Mutations in a minibinder against a Bacteroidota universal stress protein

The target is a universal stress protein family protein from Bacteroidota.

Target sequence: MSKHRFFIATSGNDDDAYKEAMRYACELADKDQEIKKVIILIHTKNNTGWFERLFGIDVVKQLFKGTKFKNCKPVFKFETKRTYKDSYTTSEIVITCGLDNDDLSPIDDFYSVKAIIAIPWLANGLDKWVQTWNPTELRGNQHAVSAYPEPSCIVKKAMKSLTNSINMSTGISHHSDEEQAKTYILALHKYEPSINADIIGAYLIRELNWDTDHAKDIEKLIDTLNNGKYFQGGRRTGLQNYYKRWKKECEE

Starting binder sequence: LPKVFEMIGVDPKDVTQEEAEALLRSYAISHAEKYPGLETDEGKRNNAKNFFEYYVPDIKDWHAEN

Predicted structure:
């Protein structure tokens, strides 16, 4: 049902982190018989240096085909961002190897992905994902960044109403859904004291199940207005009525 | 009092609706000069138009009620 999210707070060439992640993935797969495969997700086919140092070249070649390790049930297989595809019929654990937030987030949206163990290259490379999901840190370290706060009640009511009125499979790509989104963002920007794109985006993703690319479209609308630019479209009259409705809903 | 009147620097009792809207239009053009990514004349005109359309209802609604 809900994804399980883990990370190791590290950076650079921390070969032990990959060994720890693989061991933990094995432990997770022991608990869930539907998980037959652990995906080791790398940037490109050439980004195998950590695993060559750990296991040697022959095992790395086997990992491209898929291989099992002694006393560990799932198959471990290399994939890249370009080769790994979502599926409604599989359940997989993904170890992300040196991917940052922008590379990780589309993978987090995959239906087939039941758990993520993220290992960054740069110490802060996962910060937005960590602030959105508050994953478990596997070494017991405290998180370097705090979770995004929840938005105000009025913002929550507006985002829930928007979510209920659009086609979630396409986000706001259809004109009528985009116009509704623009109207709601204009109303919030004009009447709510301040709104934050990252806080609202995290709320859409975490609580309202938006895909990250769809939530990014909302974040862009908010950032446009907060940066002093003004987009075309949305309703320009009656915005206060939307805001008053949401405010009243928060008072009941 | 709608923020638009403070933004354009007028007391709405001291101007007509038409005067307030003209001041808003001038302000929208000046605002468009401030931001990176609006370096083209078309970008500035579009932003000024969108800015004006965003705030002008507040002027119109105030005058309809007062």
């Amino acid at each position: 049902m809900s994804k399980h999210r883990f990370f190791i707070a590290t950076s650079g060439n921390d070969d032990d982190a990959y060994k720890e992640a693989m061991r933990y993935a094995c432990e997770l797969a022991d608990k869930d018989q539907e998980i037959k495969k652990v995906i080791i997700l790398i940037h490109t086919k050439n980004n195998t240096g950590w695993f060559e140092r750990l296991f040697g070249i022959d095992v790395v070649k086997q990992l491209f085909k898929g291989t099992k390790f002694k006393n560990c049930k799932p198959v471990f297989k290399f994939e890249t961002k370009r080769t790994y595809k979502d599926s409604y019929t599989t359940s997989e654990i993904v170890i992300t190897c040196g991917l940052d937030n922008d590379d990780l987030s589309p993978i987090d949206d995959f239906y087939s992905v039941k758990a993520i163990i993220a290992i960054p290259w740069l110490a802060n490379g996962l910060d937005k994902w960590v602030q959105t999901w508050n994953p478990t840190e596997l070494r017991g370290n405290q998180h370097a960044v705090s979770a995004y706060p929840e938005p105000s009640c009025i913002v929550k009511k507006a985002m829930k109403s928007l979510t209920n009125s659009i086609n979630m499979s396409t986000g706001i790509s259809h004109h009528s859904d985009e116009e509704q989104a623009k109207t709601y963002i204009l109303a919030l920007h004009k009447y709510e004291p301040s709104i934050n794109a990252d806080i609202i985006g995290a709320y859409l993703i975490r609580e309202l199940n938006w895909d990250t690319d769809h939530a990014k479209d909302i974040e862009k609308l908010i950032d446009t207005l907060n940066n002093g630019k003004y987009f075309q479209g949305g309703r320009r009259t009656g915005l206060q009525n939307y805001y008053k409705r949401w405010k009243k809903e928060c008072e009941e | 009092l709608p923020k638009v009147f403070e933004m354009i620097g007028v007391d709405p009792k001291d101007v007509t609706q038409e005067e307030a809207e003209a001041l808003l239009r001038s302000y929208a053009i000046s605002h468009a000069e401030k931001y990176p990514g609006l370096e083209t004349d078309e970008g500035k005109r579009n932003n000024a138009k969108n800015f004006f359309e965003y705030y002008v209802p507040d002027i119109k609604d105030w005058h309809a009620e007062n």

All structures and effects here were computed, with each effect taken from a predicted interface score, and none was confirmed by experiment.

1. The mutation Y54D, in the binder's third helix, was far inferior by the score to the starting sequence, which remained the working design. The tyrosine had rested against target L186, K190 and Y230, with hydrogen bonds to H189 and to the backbone of L186 and K190. The aspartate variant could not be placed reliably on the target. Although a negative charge might seem to suit the nearby lysine, aspartate was probably too short and polar to fill the ring's space.

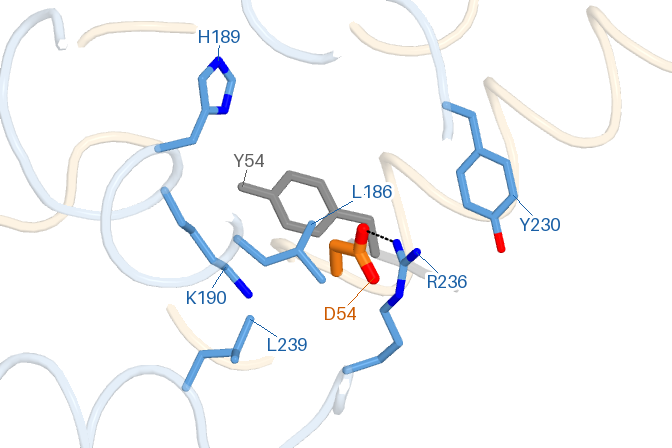
Binder mutation Y54D is shown with the old side chain in gray, the new one in orange, and target residues including L186, H189, K190 and Y230 in blue. Each close-up shows one of several predicted models, with close polar atoms joined by dashes; the text goes by what most predictions agree on, which may be fewer bonds.

2. N50I, one turn earlier in the same helix, was predicted to be strongly deleterious. The asparagine had hydrogen-bonded to the backbone of target Y230 while lying along Y230, F231 and Q232, and its own backbone had bonded to target R236. With isoleucine, the binder's position became uncertain. A hydrocarbon side chain cannot satisfy a polar backbone group, which may explain the loss.

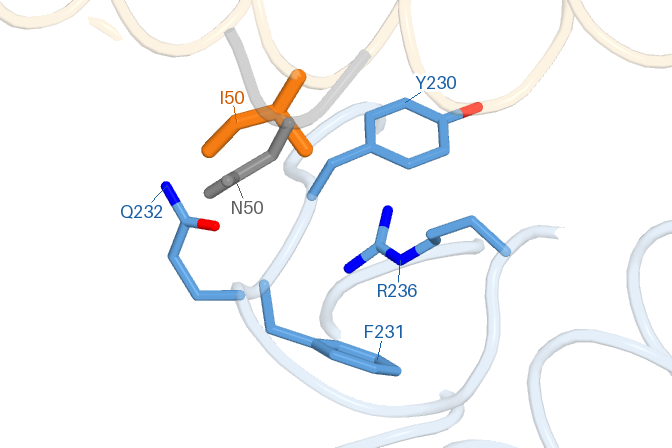
Binder mutation N50I is shown beside target Y230, F231, Q232 and R236.

3. Y54E put glutamate at binder position 54 and was far inferior to the working design by the score. No dependable arrangement emerged to replace the tyrosine's contacts with target L186, H189, K190 and Y230. Glutamate reaches one carbon farther than aspartate, but that length apparently could not substitute for a broad ring tipped with a hydroxyl.

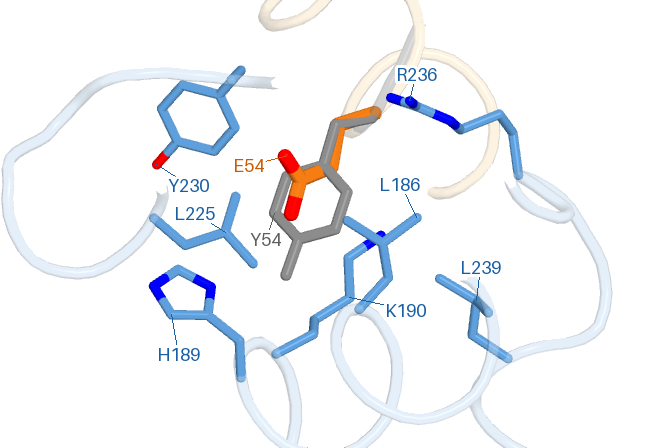
Binder mutation Y54E is overlaid on the earlier design's pose, among target residues including L186, H189, K190 and Y230.

4. The binder mutation N50K was predicted to be deleterious. The asparagine had fitted against the target backbone at Y230, whereas the lysine variant had no well-defined placement. Lysine is polar, but it is also long and flexible, and its positive charge may have been unwelcome near target R236.

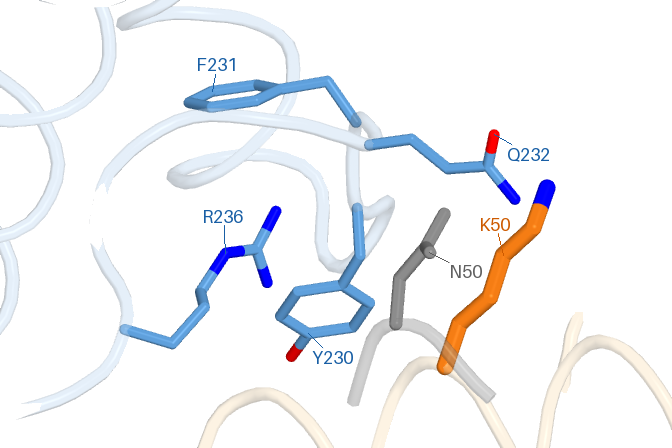
Target Y230, F231, Q232 and R236 are drawn around binder mutation N50K.

5. F51M, also in the third helix, was superior by the score and was carried into the working design. Both phenylalanine and methionine leaned against target Y230. Elsewhere, binder loop residue Y35 gained a hydrogen bond to the backbone of target N227 and a contact with K229. Methionine is hydrophobic but more pliable than an aromatic ring, so it may have let the loop settle more favorably. A mutation can thus keep its own partner while changing contacts elsewhere.

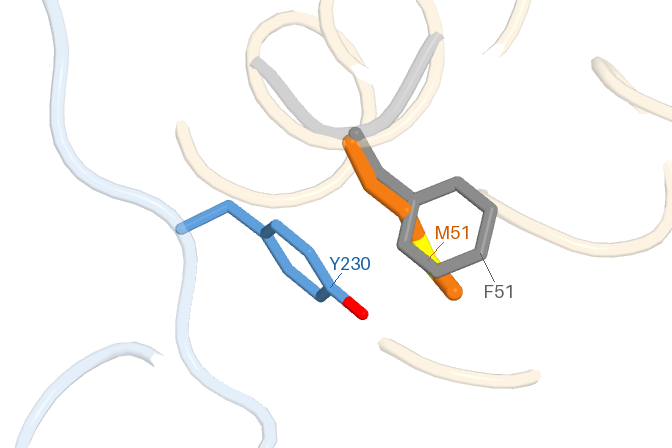
Binder mutation F51M is shown next to target Y230.

6. D58L, made in the design now carrying M51, was predicted to be highly deleterious. The aspartate, farther along the third helix, had lain against target K190 and formed a salt bridge with it. The leucine variant gave no trustworthy model of the complex. Leucine branches much as aspartate does but has no charge, so loss of the ion pair was a likely cause.

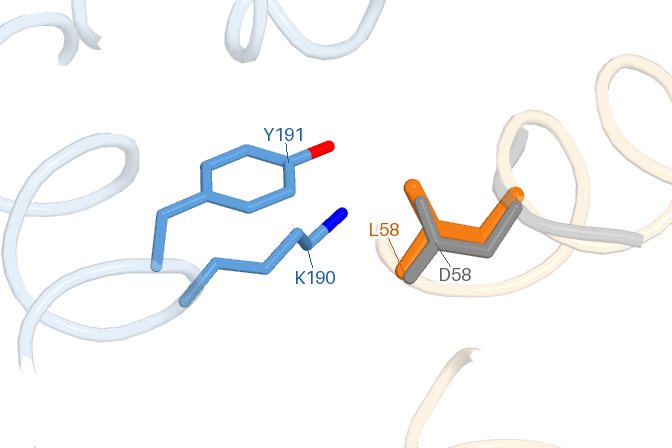
Binder mutation D58L is superimposed on the earlier design's pose, with target K190 and Y191.

7. By the score, the third-helix mutation Y55T was inferior to the working design. In that design, binder Y55 both pressed against target Y230 and hydrogen-bonded to it. Threonine kept no consistent contact with the target, presumably because it was too short. Binder Y54 picked up a hydrogen bond to the backbone of target L186, but this did not make up the difference.

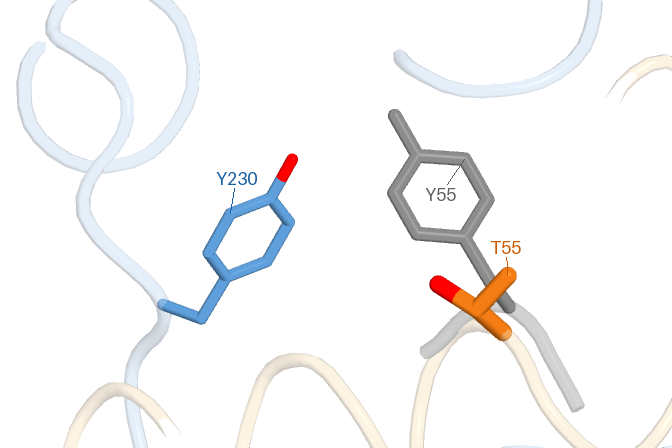
Binder mutation Y55T appears with target Y230.

8. The prediction for N47T, earlier in the third helix, was strongly deleterious. The asparagine had hydrogen-bonded to the backbone of target Y230, and with threonine the binder could not be positioned with confidence. Threonine also forms hydrogen bonds, but its hydroxyl lies closer to the main chain and may not have reached the same partner.

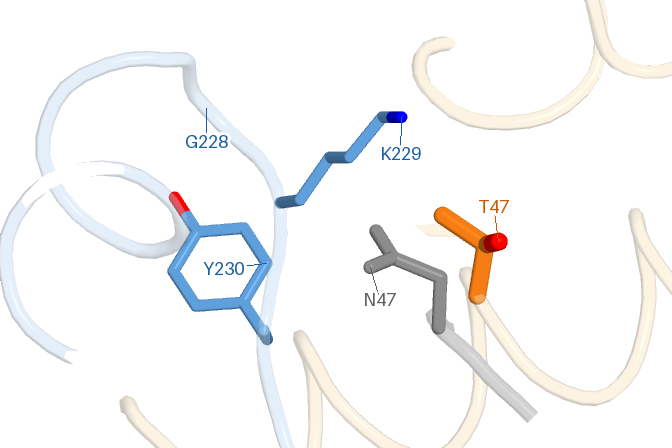
Binder mutation N47T is shown alongside target G228, K229 and Y230.

9. Y54Q gave the binder a neutral amide at position 54 and was far inferior by the score. The tyrosine had been nestled among target L186, K190 and Y230 and bonded to H189, while the glutamine variant's placement was unreliable. Because glutamine is uncharged, this step suggested that the results with aspartate and glutamate were not due to charge alone. The missing tyrosine was the common factor.

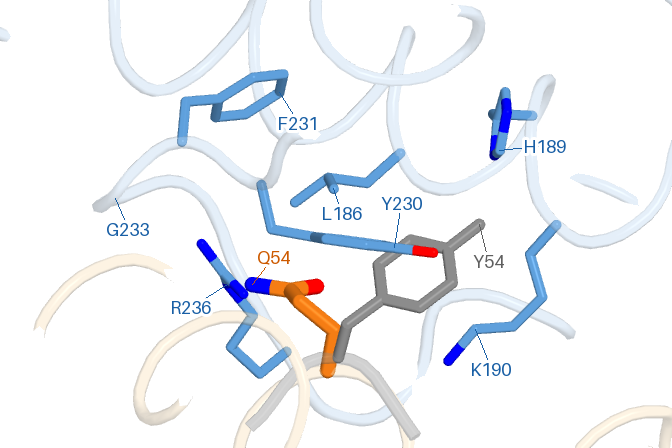
Binder mutation Y54Q is laid onto the earlier design's pose, near target residues including L186, H189, K190 and Y230.

10. N50I, this time in the presence of M51, was predicted to be deleterious. Isoleucine preserved the contacts with target Y230, F231 and Q232, but the hydrogen bonds to the Y230 backbone and to R236 disappeared, and binder Y35 lost touch with target K229. New hydrogen bonds to the target backbone, from binder K3 to K190 and E192 and from binder Y54 to L186, did not compensate. Covering the same surface seemed insufficient without the asparagine's polar interactions.

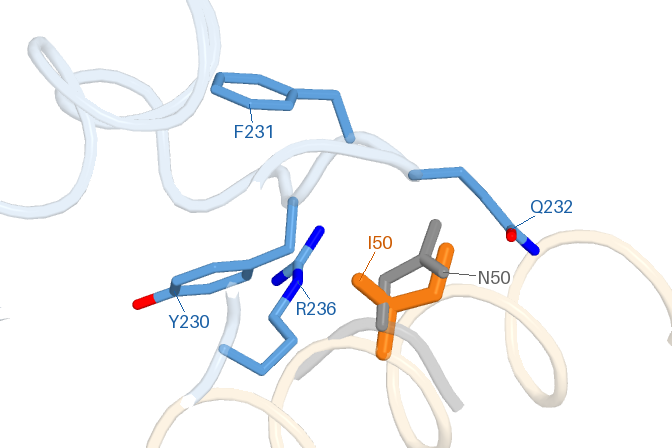
Binder mutation N50I is drawn with target Y230, F231, Q232 and R236.

11. Y55F removed only a hydroxyl from the binder and was predicted to be neutral, so the working design kept Y55. Phenylalanine gave up the hydrogen bond to target Y230 but stayed in contact with that residue. Binder Y54 also gained a bond to the backbone of target L186 and a contact with L239. Read together with Y55T, this step implied that the ring mattered more than the hydroxyl.

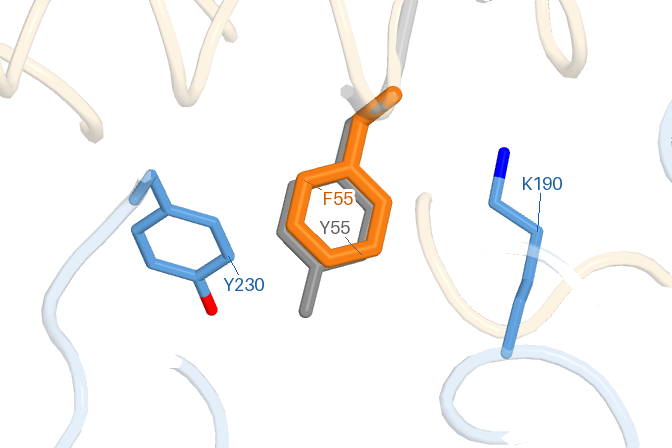
Binder mutation Y55F is shown near target K190 and Y230.

12. Y54D, now combined with M51, was far inferior to the working design by the score. Where tyrosine had engaged target L186, H189, K190 and Y230, aspartate again left the complex poorly defined. Methionine one turn away evidently had not eased the binder's dependence on this tyrosine.

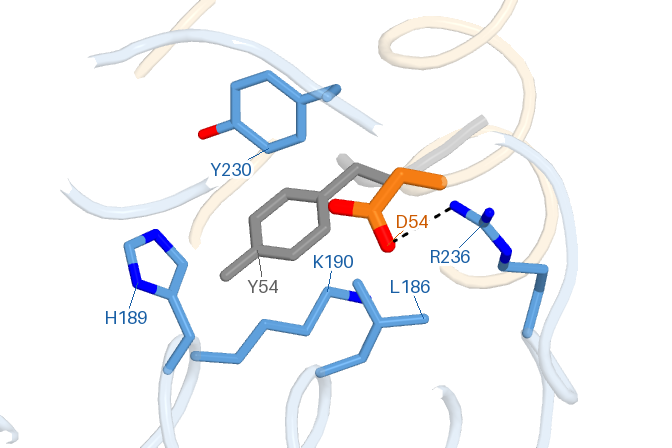
Target L186, H189, K190, Y230 and R236 are shown with binder mutation Y54D.

13. Y35H, in the loop between the binder's second and third helices, was predicted to be strongly beneficial and joined M51 in the working design. Histidine kept the hydrogen bond to the backbone of target N227 and the contacts with G228 and K229, though it no longer lay against N227. Nearby, the backbone of binder G37 formed a hydrogen bond with target K229, and binder L38 came to rest against the same lysine. The smaller ring may have let more of the binder's loop meet the target's loop.

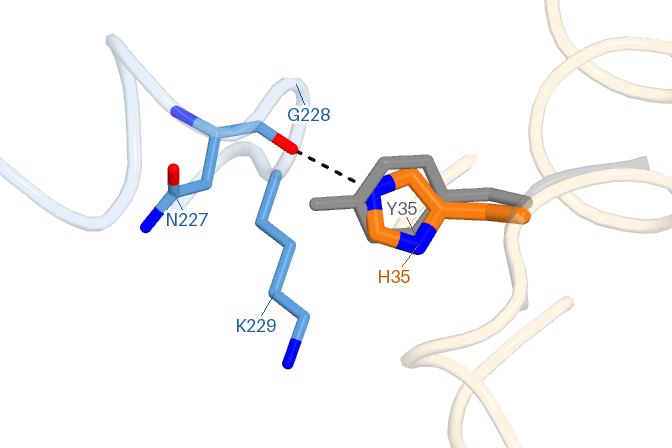
Binder mutation Y35H is shown beside target N227, G228 and K229.

14. N47H was far inferior by the score to the design carrying H35 and M51. The asparagine had contacted target K229 and hydrogen-bonded to the backbone of Y230, whereas histidine only grazed G228 and Y230. The changes spread: binder H31 lost its bond to the backbone of target G228, and binder H35 lost its bond to target N227 and its contact with G228. The bulkier ring probably fitted poorly here and disturbed neighboring interactions. With threonine also disfavored, the position appeared to need asparagine's particular geometry.

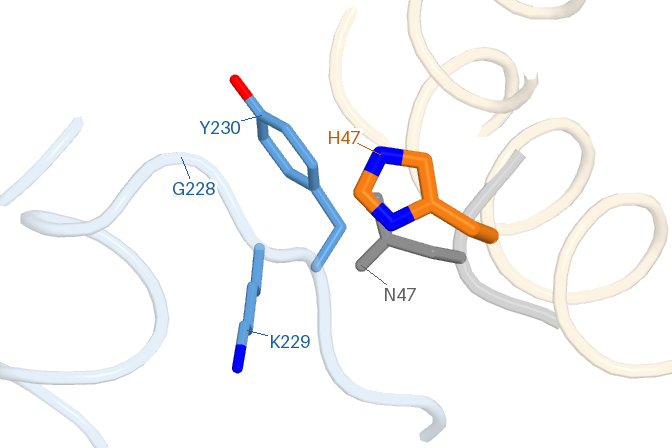
Binder mutation N47H appears with target G228, K229 and Y230.

15. The binder loop mutation H35N was about equal by the score, and the working design retained histidine. Asparagine hydrogen-bonded to the backbone of target N227 and G228 but lacked the ring's close fit against G228 and K229. Binder Y54 gained a bond to the backbone of target L186 and a contact with L239, while binder Y55 reached target K190. These gains and losses may have balanced, suggesting that either compact polar side chain could serve.

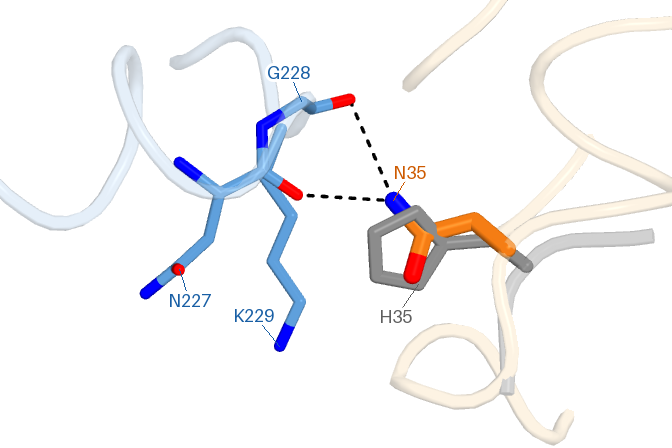
Binder mutation H35N is drawn alongside target N227, G228 and K229.

The best design overall carried F51M and Y35H. It was far superior to the start by the score, and its interface was predicted with confidence.

Final binder sequence: LPKVFEMIGVDPKDVTQEEAEALLRSYAISHAEKHPGLETDEGKRNNAKNMFEYYVPDIKDWHAEN

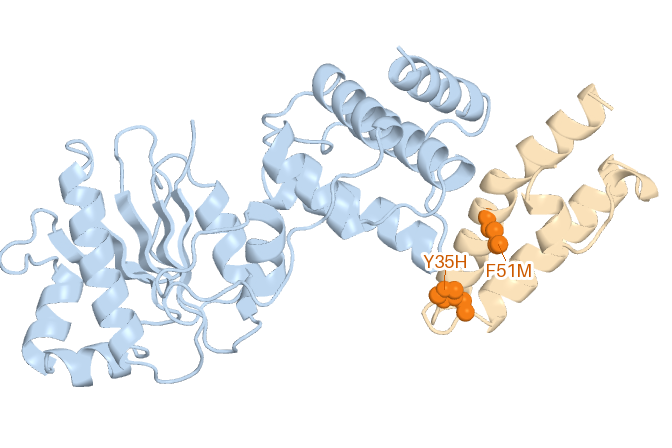
The whole final complex is shown with the target in pale blue, the binder in pale orange, and the mutated side chains H35 and M51 as orange spheres.

The predictions favored a binder that hydrogen-bonds to the target's backbone from N227 to Y230, using binder H31, H35, N47 and N50. Asparagine was preferred to threonine or histidine at position 47, and to isoleucine or lysine at position 50. At position 35, a compact polar residue, histidine or asparagine, was favored over tyrosine, and the neighboring binder residues G37 and L38 engaged target K229 in the final model.

Around the side chain of target Y230, the predictions favored methionine over phenylalanine at binder position 51, and an aromatic ring at position 55, with or without a hydroxyl. Binder position 54 called for tyrosine, which spanned target L186, H189, K190 and Y230, and position 58 for an aspartate to pair with target K190. The changes to avoid, on these predictions, were replacing Y54 with an acid or amide, trading the ring at 55 for a short side chain, exchanging the charge at 58 for a hydrophobic group, and disturbing the backbone hydrogen bonds made by N47 and N50.